# Mutating an antibody Fv against a viral A-type inclusion protein

The target is a protein from Cytophagales annotated as a viral A-type inclusion protein, possibly just one domain of it.

Target sequence: MRNAQAIAFSLLLLAGCQSGGNNAEKLEMEVMKVHDEVMPRMDELMDLKSQISTRISRLDSLAAASPSASSLDSLKQDGIATNQALAEADSLMMTWMNQYNPDTLKVLDEAGAVSYLSREKEKIGRVKEKFSSSIERAKKYLQSNP

Starting Fv, heavy-chain and light-chain variable domains: VH: EVQLVESGGGLVKPGGSLKLSCTASGFSFSSYHMSWVRQTPEKRLEWVAFIYKSGSTTYYPDTVKGRFTISRDNAENTLYLQMSSLKSEDTAIYYCARQHFYAFDYWGLGTTLTVSS VL: DIQMTQSPSSLSASLGGRVTITCKASQDIYRFLAWYQHKPGKGPRLLIHYASYLRPGIPSRFSGSGSGRDYSFSISNLEPEDVATYYCLQMYSGASFGAGTKLELK

Structure prediction before any mutation:
């Protein structure tokens, strides 16, 4: 398990020691807090992808040896869809990081900055939901398909 | 349009001091953490200083701790590296680097420091 | 501190070919790894971040992969402009670079 000190150059440092700030600064801290809560789960996500890929390969081998086993295709398709959900979660986080632009905050007044950061909070919240749902789906798949 | 321009390099004797500057343009300087990274004559890249976007927090590797001081002036869009007690091992090209999440996404062209008798 | 062992130190390849460079970290770095291209007289250029994600505007013939301690970087369809030195960087704890790989065309 990673801890916060291991990411020494991250955008989130010492959130508990933050002095008072305006509404936009507080909202940016909330956005980054969600990002920092989700990022450590990336390792779990990638590990689950690897495990599901192994199961799919095993199902391919079993199907080649016994072509009449129709239930193997259903398990394979569910595994493929599960891995696609995990890959989408990964891509959503990286796309969000690439698109998040601190320069936007500096050209906006406070009301505009709050509006922008509210949208970014919604976006990172959706990334968090996709991480949670795809990881849970993967765990259920692996538990059901030993 | 992101530009980082280093200046202040030169020839210094061992034990001497020198201050490097980096002027930023084309982006919101105060919104980014910044670092100095140097390239040695052996072509190795070494991180040497980090400063928080607000200027409140700095980090250094042990090789330069106590000898180098990174600072910034957000009103002037300028990053600084004050170096003292210079050694021949400090001879390098010094780059100013902008941090975005977990990478240095923009670098200057560098300024050369030579420490020699 | 985290040491990055980069291999090979130099390599020579044909135009249109493919090369692979590796970096091994002294501990898990959880994909917090970037790849840089460096040409004399210029600052380093970020190609790939978070192990496998191309920076916008970088050609798709550059690719990266890896996890844990073991990371790889590849260039396919080598072009003359790819002559450079390449470095990996970890930013999981502090910042540490690999020793670099000098790429030359035959």
């Amino acid at each position: 398990m990673r801890n916060a000190q291991a990411i020494a150059f991250s955008l989130l440092l010492l959130a508990g020691c933050q002095s008072g700030g305006n509404n936009a600064e507080k909202l940016e801290m909330e956005v980054m807090k969600v990002h920092d809560e989700v990022m450590p789960r990336m390792d779990e996500l990638m590990d689950l992808k690897s495990q599901i890929s192994t199961r799919i390969s095993r199902l391919d081998s079993l199907a080649a040896a016994s072509p009449s086993a129709s239930s193997l295709d259903s398990l394979k398709q569910d595994g493929i869809a599960t891995n696609q959900a995990l890959a989408e979660a990964d891509s959503l986080m990286m796309t969000w990081m690439n698109q998040y632009n601190p320069d936007t905050l500096k050209v906006l007044d406070e009301a505009g900055a709050v509006s922008y950061l509210s949208r970014e909070k919604e976006k990172i919240g959706r990334v968090k939901e996709k991480f949670s749902s795809s990881i849970e789906r993967a765990k259920k798949y692996l538990q059901s398909n030993p | 349009e992101v530009q980082l321009v280093e200046s202040g390099g030169g020839l210094v004797k061992p034990g001497g001091s020198l201050k490097l500057s980096c002027t930023a343009s084309g982006f919101s300087f105060s919104s980014y953490h910044m670092s100095w990274v140097r390239q040695t004559p052996e072509k190795r890249l070494e991180w040497v200083a980090f400063i928080y976007k607000s200027g409140s927090t700095t980090y250094y590797p042990d090789t330069v701790k106590g000898r180098f001081t990174i600072s910034r002036d957000n009103a002037e869009n300028t990053l600084y590296l004050q170096m003292s007690s210079l050694k021949s091992e400090d001879t390098a090209i010094y780059y100013c680097a902008r941090q975005h999440f977990y990478a240095f996404d923009y670098w200057g062209l560098g300024t050369t420091l030579t420490v020699s008798s | 501190d985290i040491q990055m062992t980069q291999s090979p130190s130099s390599l020579s390849a044909s135009l249109g070919g493919r090369v692979t460079i590796t970096c091994k970290a002294s501990q898990d770095i959880y994909r917090f790894l970037a790849w840089y291209q460096h040409k004399p007289g210029k600052g380093p250029r970020l190609l790939i971040h978070y192990a496998s994600y191309l920076r916008p505007g970088i050609p798709s013939r550059f690719s990266g992969s890896g996890s844990g301690r073991d990371y790889s970087f590849s260039i396919s369809n080598l072009e003359p402009e790819d002559v450079a030195t390449y470095y990996c960087l970890q930013m999981y704890s502090g910042a540490s670079f690999g020793a670099g790989t000098k790429l030359e065309l035959k």

The site combines a helical surface, including target H35, M39, D43, M46, M94 and M97, with loops around target L11 and Y100. Numbering runs sequentially along each chain rather than following an antibody scheme.

All structures and binding outcomes here are computed predictions, not laboratory measurements. Each mutant is built on, and compared with, the best design so far, called the incumbent.

## Light-chain Y30Q

Light-chain Y30, in CDR-L1, rests against target D43. Computationally, the Y30Q mutant binds comparably to the incumbent, and it is not kept. The glutamine stays against D43 and adds a hydrogen bond, which may merely compensate for the lost ring.

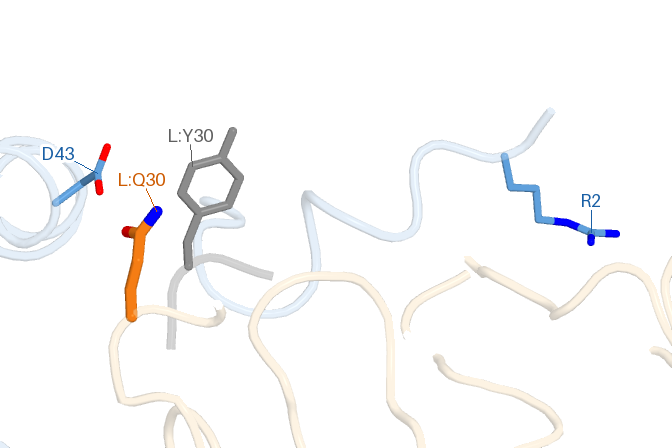
Light-chain Y30Q beside target R2 and D43, with the old side chain gray, the new one orange and target residues blue. Dashes in these pictures mark polar contacts in a single prediction; the discussion ignores those that don't recur across predictions.

## Light-chain Y50F

Light-chain Y50, in CDR-L2, lies against target M94. With Y50F, predicted affinity holds, and the incumbent stays. The pose shifts, and the phenylalanine meets target M39, M42 and M94. Methionines pack well against aromatic rings, so the hydroxyl seems dispensable here.

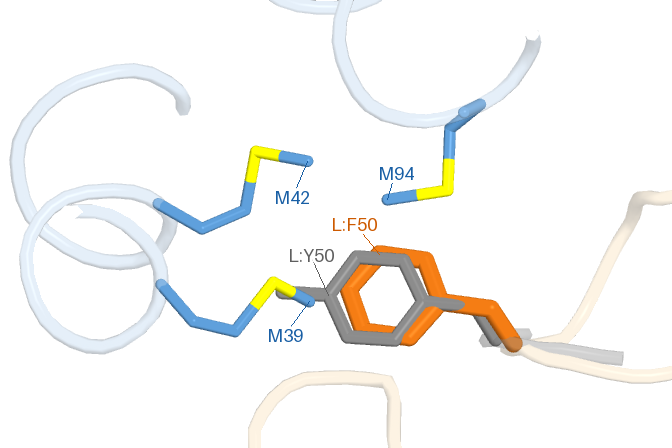
Light-chain Y50F with target M39, M42 and M94.

## Heavy-chain F101L + light-chain Y92E

Heavy-chain F101, in CDR-H3, nestles among target L11, H35, W96, M97 and Y100. Light-chain Y92, in CDR-L3, touches target R2 and A6. After F101L + Y92E, the binder is predicted to hold the target far more loosely than the incumbent does. No reliable pose emerges. Either losing a ring or adding a charge could be responsible, and the pair cannot tell us which.

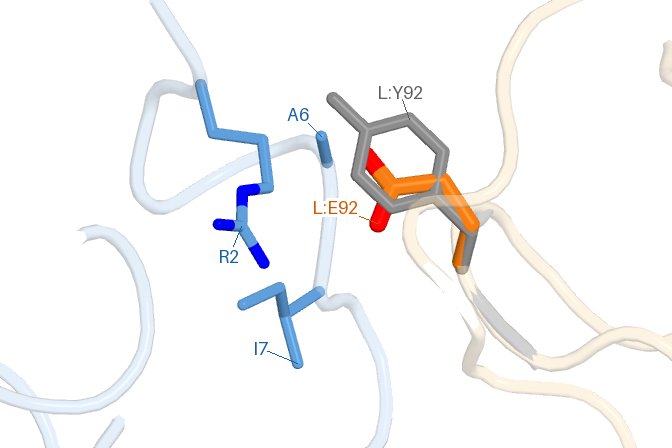
Light-chain Y92E, overlaid on the earlier design's pose, with target R2, A6 and I7.

## Light-chain Y50D

Here the tyrosine against target M94 becomes aspartate. Computationally, the Y50D mutant binds very unfavorably compared with the incumbent, and its placement is uncertain. Since phenylalanine is tolerated, the likely problem is a short, charged side chain among methionines: it sheds water at a cost and offers little packing in return.

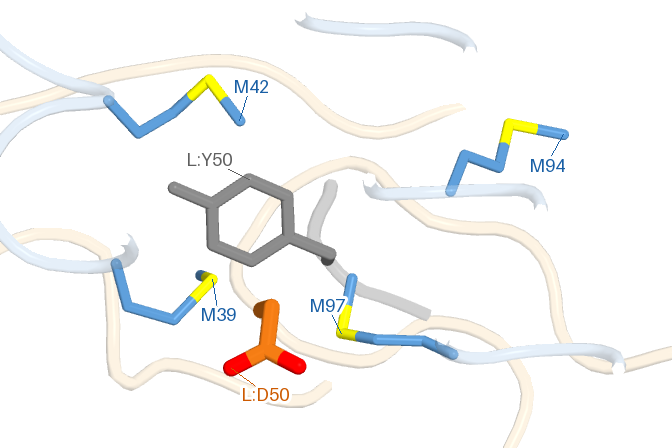
Light-chain Y50D with target M39, M42, M94 and M97.

## Heavy-chain F101I

This mutation alters only the ring lying among target L11, H35, W96, M97 and Y100. As a result of F101I, predicted affinity decreases sharply, and the model cannot settle on a pose. Isoleucine is hydrophobic too, but its smaller, branched shape probably cannot replace a flat ring in this partly aromatic pocket.

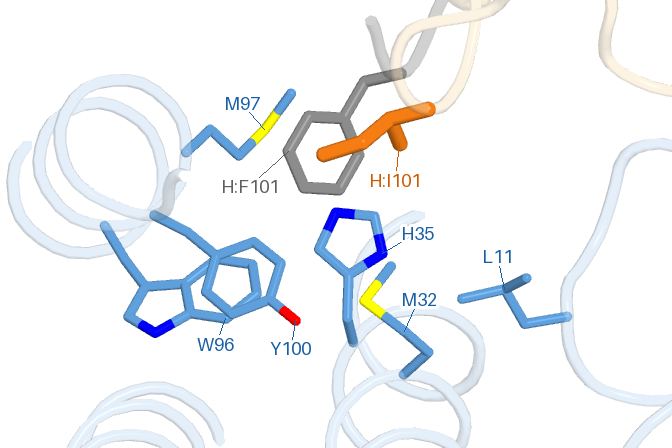
Heavy-chain F101I with target L11, M32, H35, W96, M97 and Y100.

## Light-chain R31L + F32L

In CDR-L1, light-chain R31 leans on target M46 and F32 on target M39. After R31L + F32L, the modelled grip is looser than the incumbent's. There is no trustworthy pose to inspect. Leucine might seem a natural partner for methionine, but the pair removes both a ring and a positive charge near an acidic helix, and either could matter.

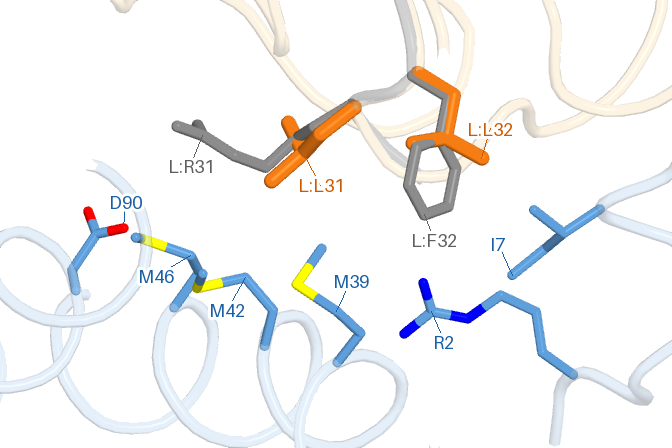
Light-chain R31L + F32L, overlaid on the earlier design's pose, with target R2, I7, M39, M42, M46 and D90.

## Light-chain Y53R

Light-chain Y53, in CDR-L2, also contacts target M94. Computationally, the Y53R mutant binds favorably compared with the incumbent and takes its place.

The arginine lies along target M46 and M94 and forms a salt bridge with target D90. As the pose shifts, light-chain R31 gains salt bridges to target D43 and D47 and a hydrogen bond to the D43 backbone, while light-chain H49 loses its hydrogen bond to target N98. Arginine plausibly suits this border because its hydrocarbon stem covers methionine while its tip reaches an acid.

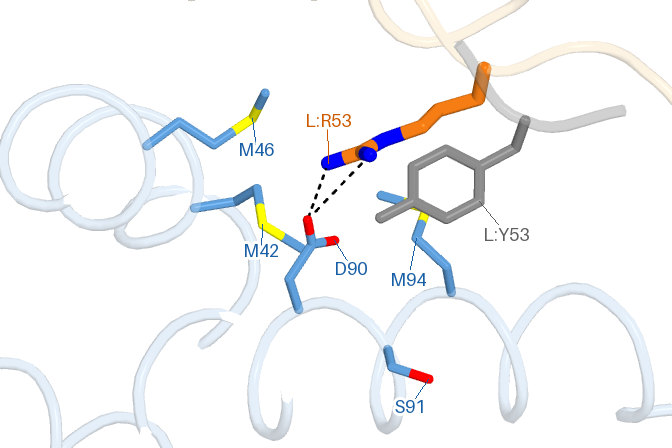
Light-chain Y53R with target M42, M46, D90, S91 and M94.

## Light-chain Y30Q on the Y53R background

Light-chain Y30 now touches target R2 as well as D43. As a result of Y30Q, predicted affinity increases, and the incumbent becomes light-chain Y30Q + Y53R.

The glutamine touches only D43. Light-chain Y92 picks up target N3, while light-chain D28 comes close to target D43, a potentially repulsive pairing. These contacts do not explain the gain, but notice that a previously neutral mutation can help on a different background.

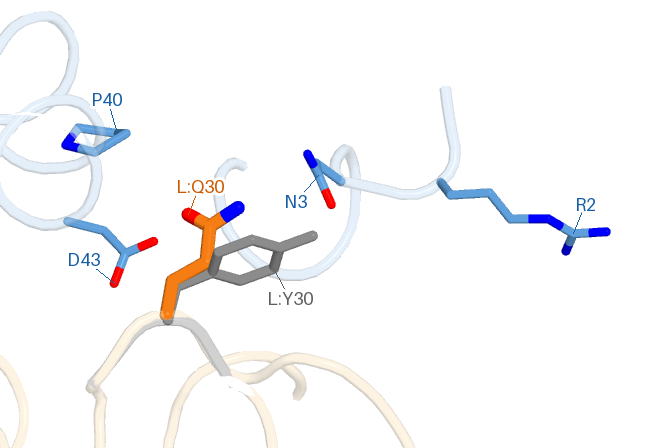
Light-chain Y30Q with target R2, N3, P40 and D43.

## Heavy-chain F101I on the Y30Q + Y53R background

Heavy-chain F101 currently sits against target H35, W96 and M97. After F101I, the binder is predicted to hold on far more loosely than the incumbent does. Again no dependable pose appears, suggesting that the light-chain gains cannot make up for this ring.

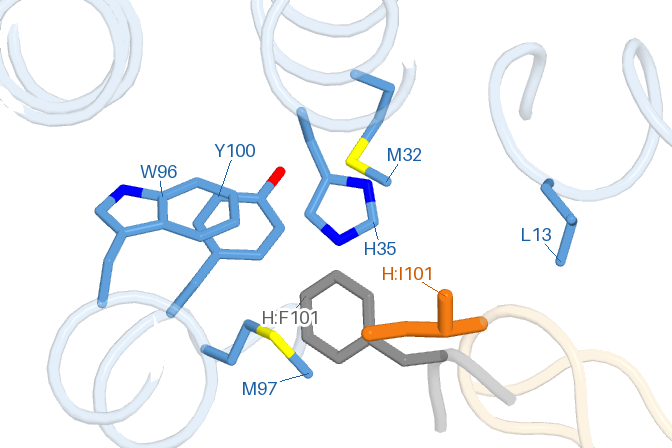
Heavy-chain F101I with target L13, M32, H35, W96, M97 and Y100.

## Light-chain Y92L

Light-chain Y92 touches target N3, and its backbone hydrogen-bonds to that of target A6. Computationally, the Y92L mutant binds comparably to the incumbent, which stays. The leucine's backbone bonds to that of target A8 instead. Such bonds need no particular side chain, which may explain the tolerance.

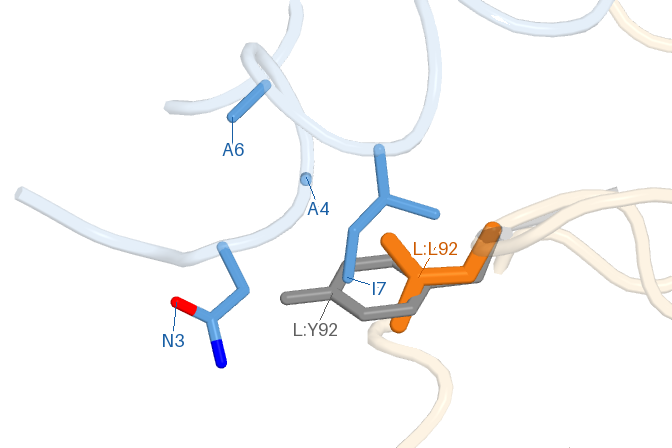
Light-chain Y92L with target N3, A4, A6 and I7.

## Light-chain F32Y + Y92L

Light-chain F32 only grazes target M39, while light-chain Y92 contacts target N3 and A6. As a result of F32Y + Y92L, predicted affinity decreases.

Y32 brushes target M39 and P40, and L92 brushes target A6 and I7 without the backbone bond. Because Y92L alone is neutral, suspicion falls on adding F32Y, whose hydroxyl may sit poorly in nonpolar surroundings.

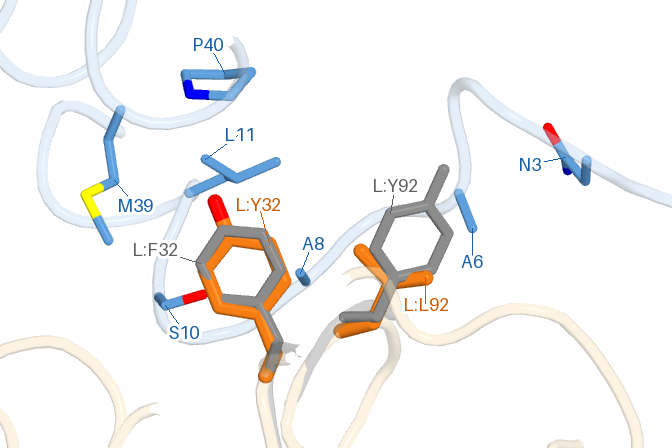
Light-chain F32Y + Y92L with target N3, A6, A8, S10, L11, M39 and P40.

## Light-chain M91R + Y92L

In CDR-L3, light-chain M91 lies against target F9, next to Y92 with its contacts to target N3 and A6. After M91R + Y92L, the binder is predicted to hold on more tightly than the incumbent does, and both mutations are carried forward.

R91 rests on target L11, and L92 has no lasting contact. Target L14 now meets heavy-chain F101 and Y102, and its backbone hydrogen-bonds to heavy-chain H33. The neutral result for Y92L alone points to M91R, at least alongside L92. No salt bridge appears, so the benefit may come from seating the target loop against the heavy chain.

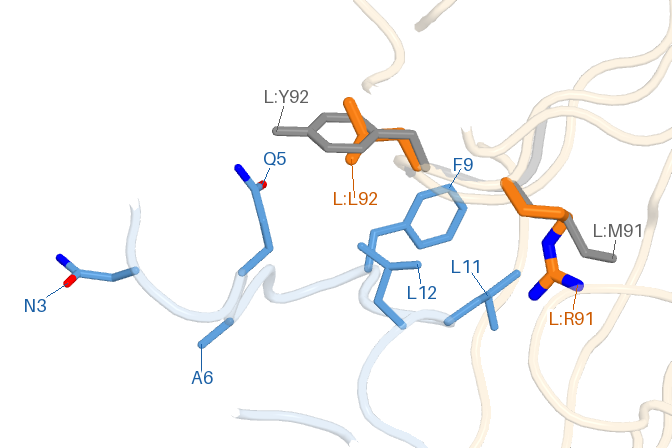
Light-chain M91R + Y92L with target N3, Q5, A6, F9, L11 and L12.

## Heavy-chain F101I on the background with M91R + Y92L

Heavy-chain F101 is now surrounded by target L14, M32, H35, W96, M97 and Y100. Computationally, the F101I mutant binds very unfavorably compared with the incumbent and has no credible pose. The same result across backgrounds argues that this pocket needs the ring's shape as well as its hydrophobicity.

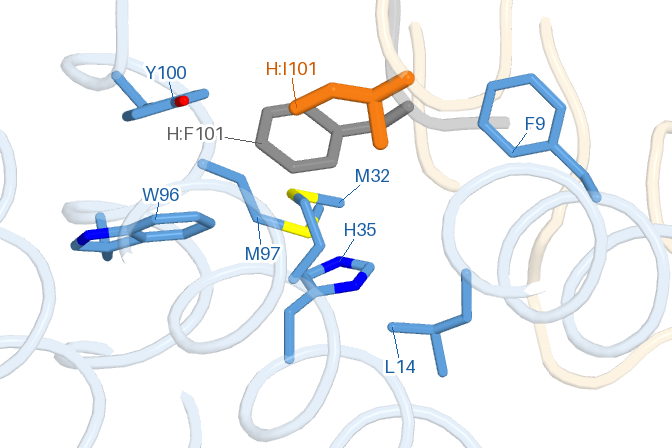
Heavy-chain F101I with target F9, L14, M32, H35, W96, M97 and Y100.

## Heavy-chain Y102V

Heavy-chain Y102, in CDR-H3, contacts target L12, L14, H35, M39 and M97, and hydrogen-bonds to H35. As a result of Y102V, predicted affinity decreases steeply.

Valine reaches only target L11 and M39. Heavy-chain H33 loses its bond to target L14, and light-chain Y50 loses contact with target M39. Valine is probably too short to bridge loop and helices, and its side chain cannot hydrogen-bond.

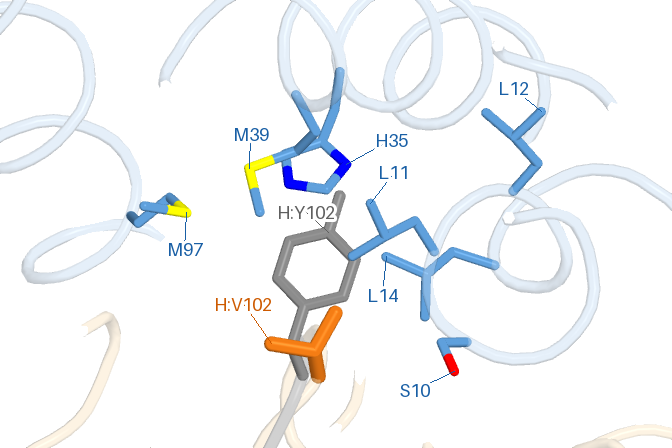
Heavy-chain Y102V with target S10, L11, L12, L14, H35, M39 and M97.

## Light-chain R53Y + R91L

Light-chain R53 pairs with target D90 and lies on M94, while light-chain R91 rests on target L11. After R53Y + R91L, the modelled hold is looser than the incumbent's, so both arginines stay.

Y53 contacts target M42, M46, D90 and M94, with a hydrogen bond replacing the salt bridge to D90. L91 just skims target S10. Heavy-chain H100 gains a hydrogen bond to the target M97 backbone, but heavy-chain H33 and F101 lose target L14, and heavy-chain Y59 loses target F9. Both the missing salt bridge and the loosened loop could contribute.

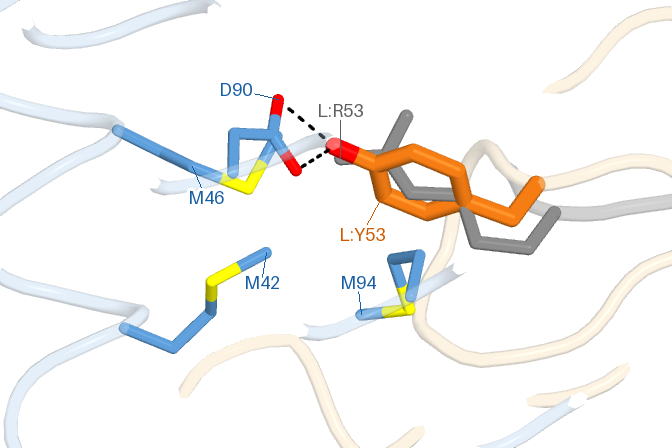
Light-chain R53Y with target M42, M46, D90 and M94.

## The resulting design

The best design carries light-chain Y30Q + Y53R + M91R + Y92L and an unchanged heavy chain. It is predicted to bind far better than the starting Fv, with a confidently modelled interface.

Final sequences: VH: EVQLVESGGGLVKPGGSLKLSCTASGFSFSSYHMSWVRQTPEKRLEWVAFIYKSGSTTYYPDTVKGRFTISRDNAENTLYLQMSSLKSEDTAIYYCARQHFYAFDYWGLGTTLTVSS VL: DIQMTQSPSSLSASLGGRVTITCKASQDIQRFLAWYQHKPGKGPRLLIHYASRLRPGIPSRFSGSGSGRDYSFSISNLEPEDVATYYCLQRLSGASFGAGTKLELK

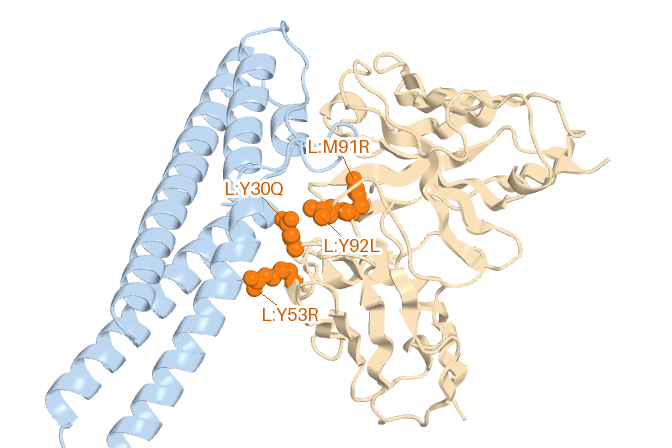
The whole final complex, with the target pale blue, the binder pale orange and side chains that differ from the start as orange spheres.

## What this target wants

The predictions favor an aromatic core in CDR-H3: heavy-chain F101 in the pocket around target H35, W96 and M97, and heavy-chain Y102 linking the target's L12 and L14 to its helices. On the light chain, they favor tyrosine or phenylalanine at position 50 against the target's methionines, and retaining F32 beside target M39.

At the acidic border, they favor light-chain R53 for target D90, with light-chain R31 facing target D43 and D47, although R31 is never mutated alone. Light-chain R91 with L92 appears to help seat the target loop. Light-chain position 92 accepts tyrosine or leucine, and glutamine at light-chain position 30 helps on the Y53R background.

The predictions argue against smaller aliphatic residues at heavy-chain 101 or 102, against aspartate at light-chain 50 and, less certainly, against tyrosine at light-chain 32.